# Side-chain changes in a minibinder against a bacterial transcriptional regulator

The binder covered a largely helical surface of a bacterial transcriptional regulator, where nonpolar side chains lay beside clusters of charged ones. All structures and binding outcomes described here are computational predictions, and none was measured.

Target sequence: MDEIAKTLAAIEDPKVIEDFLNSILTEKEVFDISSRWELVKYLDEGTPQRAIANDLGLSLCKITRGSKELQKNHSAFKIVLDFFKKL

Starting binder, 65 residues: SMSTGEKIEEIDERMKALEEAAEDFREYAEKTGSERIMLAYGAFAFIAWVLIDNLRDLREELENS

Modelled complex:
Amino acid sequence: MDEIAKTLAAIEDPKVIEDFLNSILTEKEVFDISSRWELVKYLDEGTPQRAIANDLGLSLCKITRGSKELQKNHSAFKIVLDFFKKL
Amino acid sequence: SMSTGEKIEEIDERMKALEEAAEDFREYAEKTGSERIMLAYGAFAFIAWVLIDNLRDLREELENS
Repeated sequence: MDEIAKTLAAIEDPKVIEDFLNSILTEKEVFDISSRWELVKYLDEGTPQRAIANDLGLSLCKITRGSKELQKNHSAFKIVLDFFKKL
Repeated sequence: SMSTGEKIEEIDERMKALEEAAEDFREYAEKTGSERIMLAYGAFAFIAWVLIDNLRDLREELENS
């Protein structure tokens, strides 16, 4: 894990990251990751779950599971959201 | 060809592998104290969560077929 983690942490160019992700993920997986990123942003903003479901076409079960992850102590979702908010 | 039971076992193994990789990454990131490595962990854990969630759906589909 340490070699991969150091390598990923050294990448600064978003294009290199995008190319890497597209090389290891299917088109469906890339789409799902993008959709779930929108879900995480909606949840952080306090958007009602039914509105999220209608906009993203996600089940309430998937939205609830995302909400639980966001509310965890030391949430990985909070880590990436906090960084995104500084861009 | 794989049986339904064998497909479910493969899905469980893949979900477990993703969970373990995310846990290993988290432990490494915490040990280093590096904000850049912690961010890389956060991104990895998010992607892993999406993949695990999709595998969970597939697993339920196979159980209900």

The binder's first helix lay against the target's N-terminal segment. Its second ran from target I79, V80 and F83, across a nonpolar patch around I33, W37 and F77, to the basic residues R36, K62 and R65. Every change was made in the binder, and each variant was compared with the current lead, initially the starting design.

## E35R + W49F

Binder E35 had no steady contact, while W49 lay against target R36, G66, E69 and F77. The variant ranked lower. F49 exchanged target R36 for R65, and R35 reached target F83 but approached the like-charged K86. The smaller ring may have filled its site less well, although the charge reversal could also have contributed.

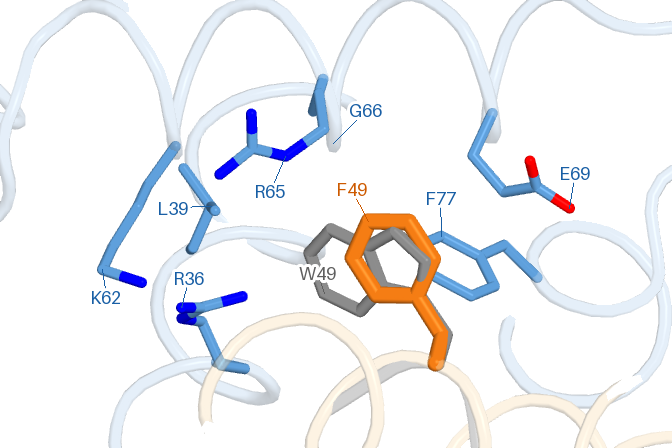
W49F near target R36, R65, G66, E69 and F77, with the old side chain gray, the new one orange and target residues blue. Each close-up shows one of several predicted models, with close polar atoms joined by dashes; the text goes by what most predictions agree on, which may be fewer bonds.

## L39W + D57W

Binder L39 rested on target V80 and F83, and D57 formed salt bridges with target K62 and R65. The calculation disfavored this pair. W39 kept only F83, and W57 found no steady partner. Losing an acid beside basic residues probably hurt, and position 39 may have had little room for an indole.

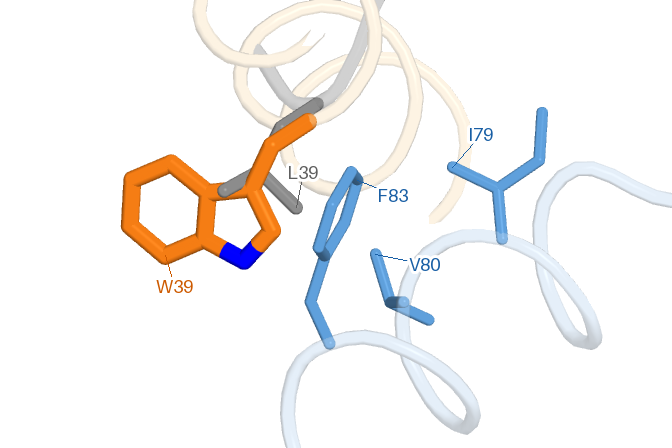
L39W beside target I79, V80 and F83.

## L39F + D53Q

Here the leucine touching target V80 and F83 was replaced along with binder D53, which paired with target R36, K62 and R65. The result was a poorer predicted binder. F39 touched only F83, while Q53 stayed against target R36 without any salt bridge. An amide cannot balance positive charge as a carboxylate does, which may explain part of the decline.

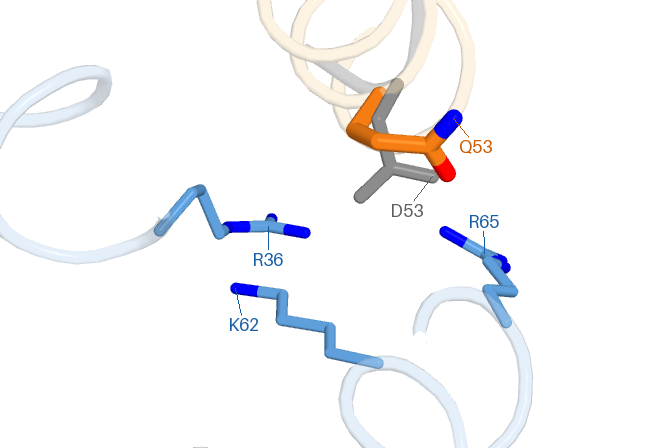
D53Q facing target R36, K62 and R65.

## G42A + N54K

Binder G42 grazed target A76, I79 and V80, and N54 hydrogen-bonded to target D32. This variant was expected to be a weaker binder. A42 settled against A76 and I79. K54 formed a salt bridge with D32 but also came near target K28, and repulsion there may have outweighed the new pairing.

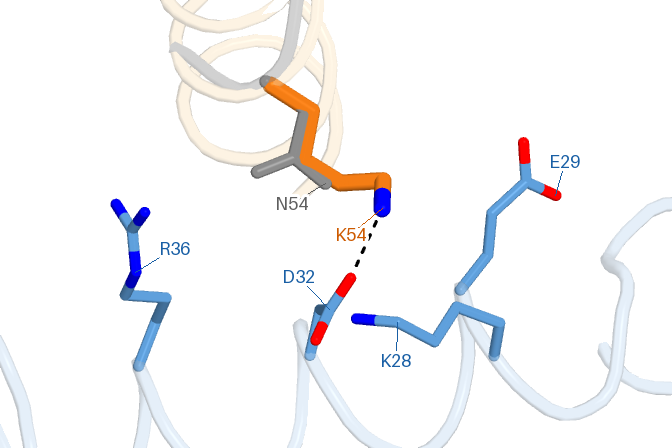
N54K among target K28, E29, D32 and R36.

## A45M + D57Q

Binder A45 made only slight contact with target A76, whereas D57 bridged to target K62 and R65. The variant ranked far lower. M45 reached A76 and target F77, but Q57 merely brushed K62, and binder R36 lost its salt bridge to target E12. The added nonpolar contact apparently could not offset the lost charge pairs, or the methionine itself crowded the interface.

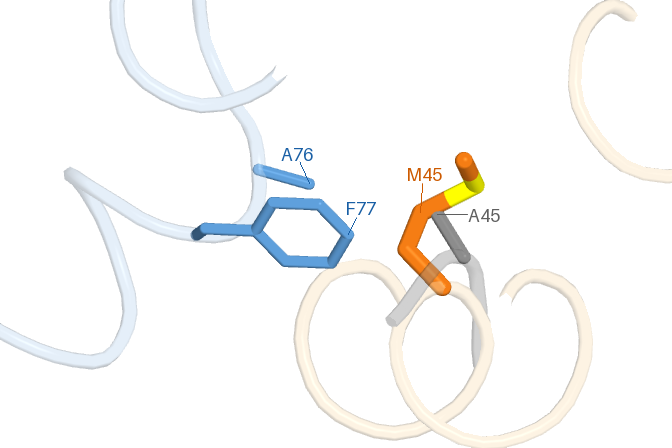
A45M next to target A76 and F77.

## K31R + L39G

Binder K31, in the first helix, had no steady partner, and L39 sat against target V80 and F83. The calculation favored this variant, which became the current lead. R31 also lacked a steady contact, and G39 only skimmed target I79 and F83. Binder E35, however, now lay against F83 and paired with target K86. Glycine usually destabilizes a helix, but removing bulk here may have let the neighboring turn approach the target.

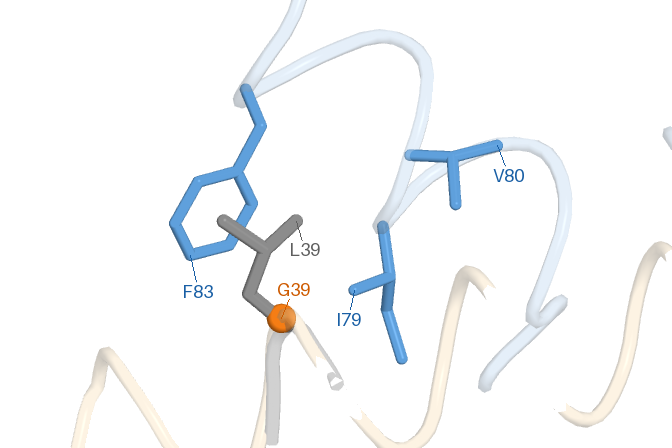
L39G opposite target I79, V80 and F83.

## D53S + D57E

Both binder aspartates paired with target K62 and R65, and D53 also with target R36. Replacing them gave a poorer predicted binder. S53 offered just a hydrogen bond to R36, and E57 retained only K62. A single acid was probably too little for this basic cluster.

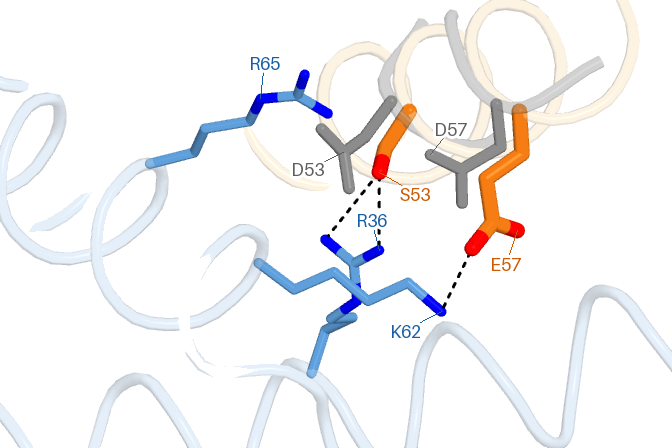
D53S and D57E with target R36, K62 and R65.

## R36N + G39L

Binder R36 lay against target A9 and hydrogen-bonded to its backbone, while G39 lightly touched target I79 and F83. The variant was strongly disfavored by the calculation. N36 hardly reached A9. The restored leucine regained target V80 and F83, but binder E35 lost its contacts with F83 and K86. This supported the idea that bulk at 39 held position 35 away, with the short asparagine probably adding to the cost.

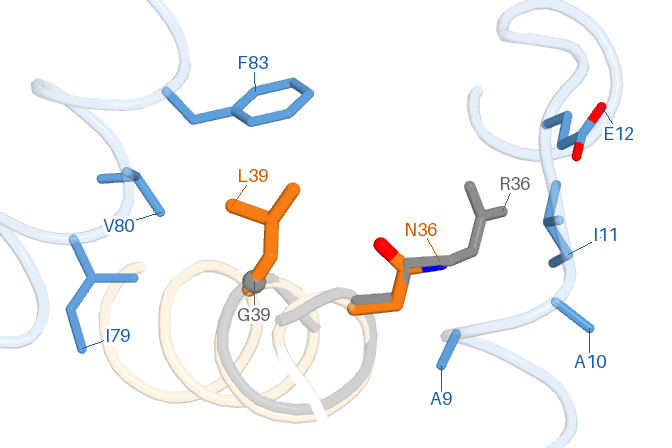
R36N and G39L with target A9, E12, V80 and F83.

## D53K + R56Q

Binder D53 paired with target R36, K62 and R65, and binder R56 touched R65 despite their like charges. A much weaker binder was expected from these changes. K53 paired with target E69 instead, Q56 had no steady contact, and binder D57 lost target K62. Any relief of repulsion at 56 was probably overwhelmed by placing a lysine in a basic neighborhood.

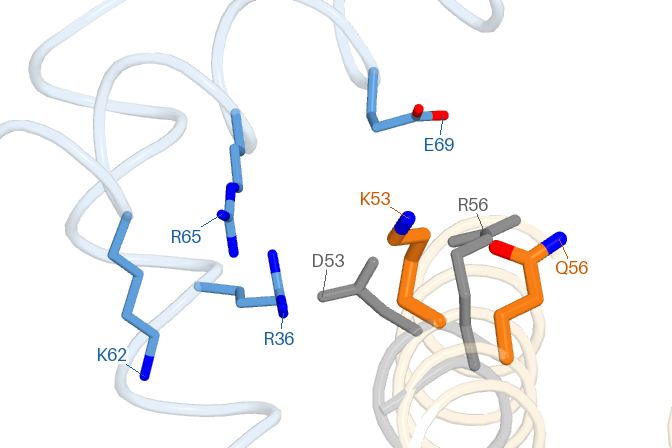
D53K and R56Q near target R36, K62, R65 and E69.

## Y28L + V50S

Binder Y28 covered target D2 and A5, and V50 fitted against target D32, I33 and R36. This pair ranked far below the current lead. L28 had no steady contact, and S50 traded its nonpolar packing for hydrogen bonding to target R36. Binder R26 and E30 picked up target H74, but these gains seemingly could not replace the packing lost on both helices.

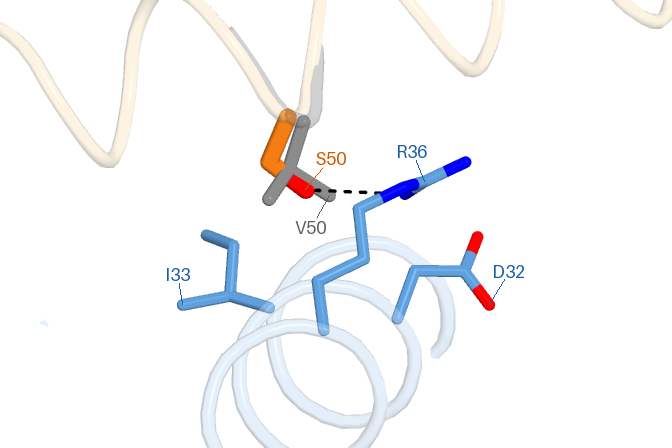
V50S against target D32, I33 and R36.

## F25W + E35L

Binder F25 rested on target M1 and A5, while E35 touched target F83 and paired with K86. The variant was a poorer predicted binder. W25 kept only M1, and binder Y28 came away from target D2 and A5, suggesting that the larger ring displaced the first helix. L35 retained F83 but could not form a salt bridge.

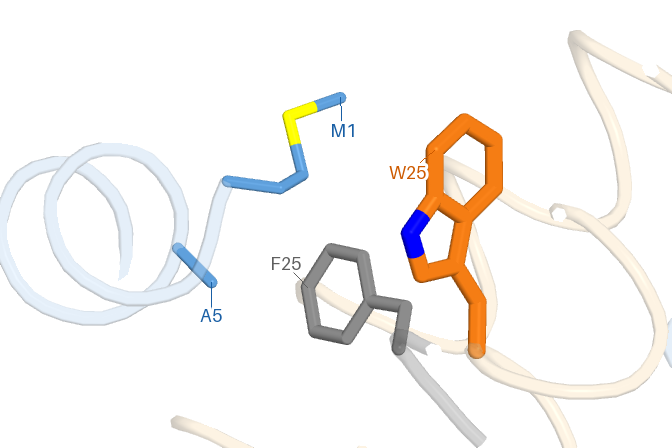
F25W beside target M1 and A5.

## E9R + G42A

Binder E9 had no steady contact, and G42 lay just within reach of target A76, I79 and V80. The ranking was essentially unchanged, and neither change was kept. R9 likewise found no partner. A42 touched I79 and V80, while binder Y41 lost I79. A methyl group thus seemed tolerable at 42, pointing to N54K as the likelier liability in the earlier G42A variant.

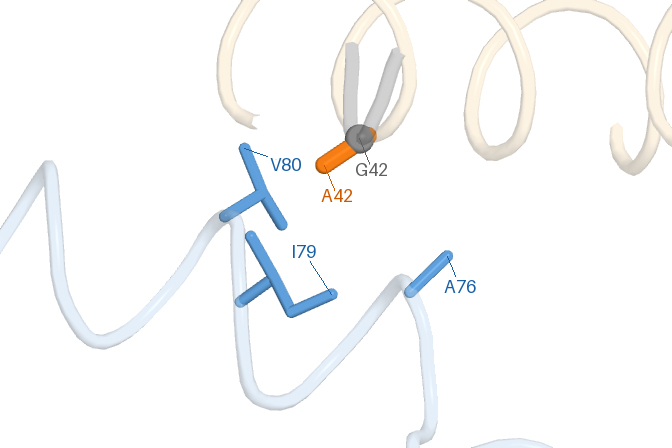
G42A facing target A76, I79 and V80.

## E35Q + R36K

Binder E35 engaged target F83 and K86, and binder R36 held target A9 through packing and a backbone hydrogen bond. The calculation rated this variant about level with the current lead, which was retained. Q35 lost K86 and scarcely touched F83, whereas K36 left A9 and paired with target E12. The new salt bridge may have compensated for the losses.

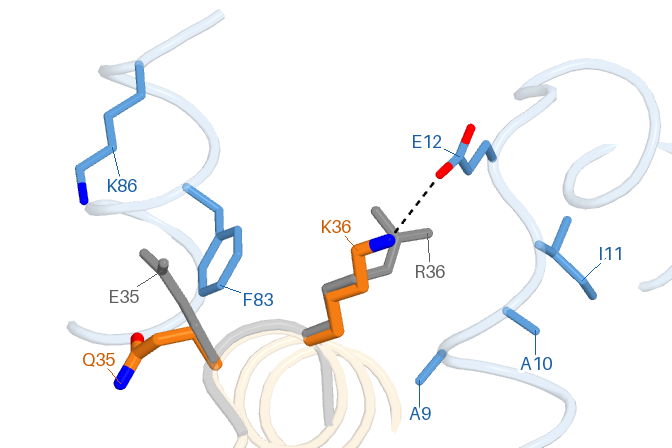
R36K and E35Q with target A9, E12, F83 and K86.

## G42F + D53A

Binder G42 sat close to target A76, I79 and V80, and D53 supplied salt bridges to target R36, K62 and R65. The variant ranked far lower. Its placement on the target was too uncertain for contacts to be assigned. A phenyl ring in a tight space and the loss of the acid were both plausible causes.

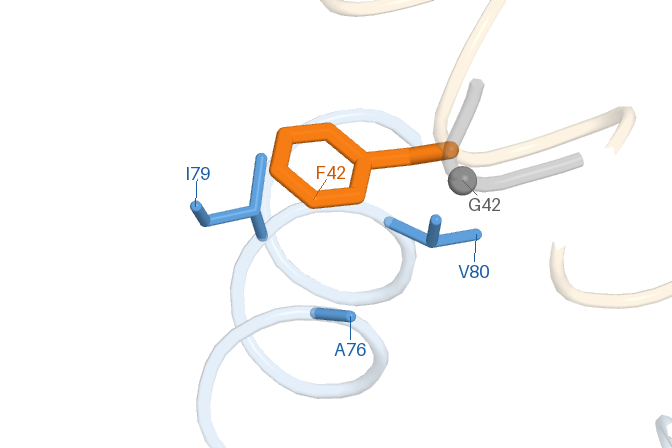
G42F with target A76, I79 and V80.

## E35R + Y41W

Binder E35 contacted target F83 and K86, and Y41 lay on target A76 and I79. This variant was expected to be a stronger binder and became the current lead. W41 extended its coverage to target S75. R35 kept F83 and paired with target D82, though it remained near the like-charged K86. That salt bridge had been absent when E35R was tried with leucine at 39, so the arginine may depend on its surroundings. The broader ring could equally have supplied the gain.

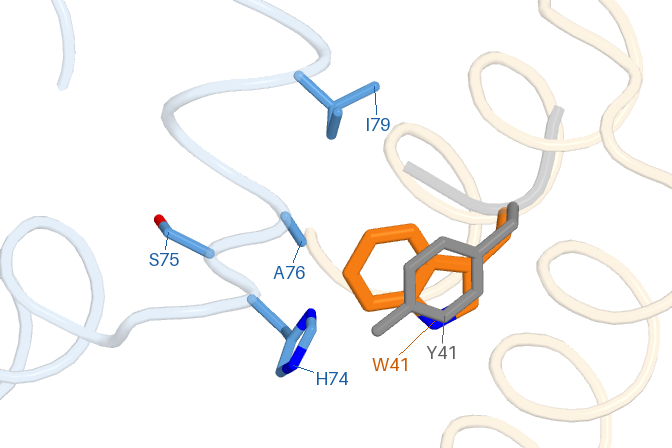
Y41W along target H74, S75, A76 and I79.

## W49R + V50A

Binder W49 spanned target R36, G66, E69 and F77, and V50 met target D32, I33 and R36. The calculation heavily disfavored their replacement. R49 kept F77 and formed a salt bridge with E69, but lost R36 and G66 and approached target K72. A50 retained only I33. As in the earlier variants at these positions, close nonpolar packing appeared hard to replace.

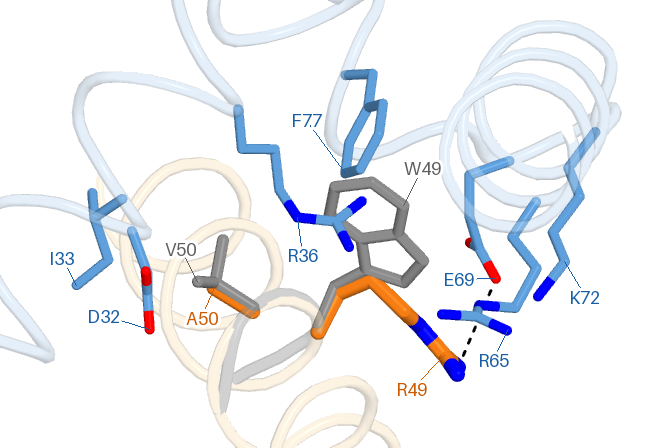
W49R and V50A with target I33, R36, E69, K72 and F77.

## F25M + D53E

Binder F25 touched target M1 and A5, and D53 paired with target R36, K62 and R65. The variant ranked higher and became the current lead. M25 kept both partners, while binder A21 and D24 gained target M1 and binder A40 gained A5. E53 gave up K62 but lay against both arginines and paired with them. Flexible methionine may have let the first helix settle closer, and glutamate preserved the charge with a longer reach; their contributions could not be separated.

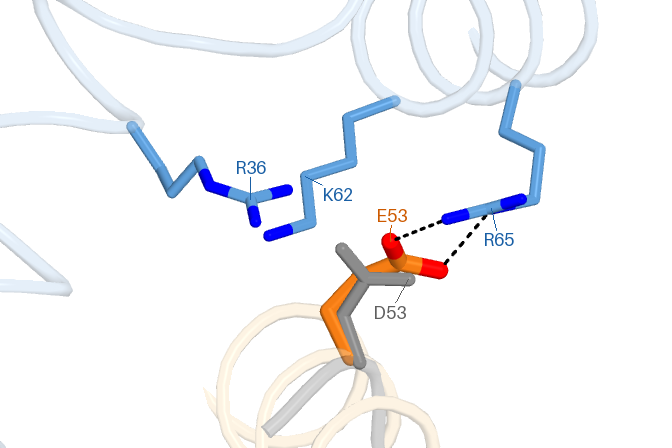
D53E with target R36, K62 and R65.

## The resulting design

The best design carried F25M, K31R, E35R, L39G, Y41W and D53E. It ranked far above the starting binder, and its interface was predicted with confidence.

Final binder: SMSTGEKIEEIDERMKALEEAAEDMREYAERTGSRRIMGAWGAFAFIAWVLIENLRDLREELENS

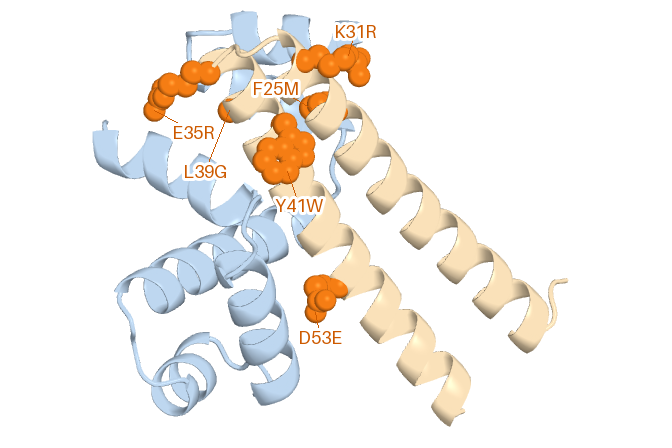
The whole complex, with the target pale blue, the binder pale orange and side chains that differ from the start as orange spheres.

## What the predictions favor on this target

Because changes came in pairs, preferences at single positions remain inferences. At the center, the predictions favor nonpolar packing by binder W49 and V50 against target I33, R36 and F77; variants with smaller or polar replacements ranked lower. Binder F46 and I47 completed this patch but were never varied.

The target's basic cluster of R36, K62 and R65 calls for acids, with glutamate at binder position 53 and aspartate at 57 in the best design. Every variant that removed either charge was disfavored. Asparagine at 54 suited target D32, whereas lysine there risked repulsion from target K28.

Along target S75 to F83, the predictions favor a broad aromatic ring at binder position 41, glycine at 39 and nothing larger than alanine at 42. Position 35 accommodated either charge, pairing with target D82 or K86. Near the target's N-terminus, they favor methionine at binder position 25, tyrosine at 28 and a long basic side chain at 36 that can reach target A9 or E12. The main things to avoid are bulk at binder positions 39 and 42, tryptophan at 25, and new polar contacts gained at the expense of central packing.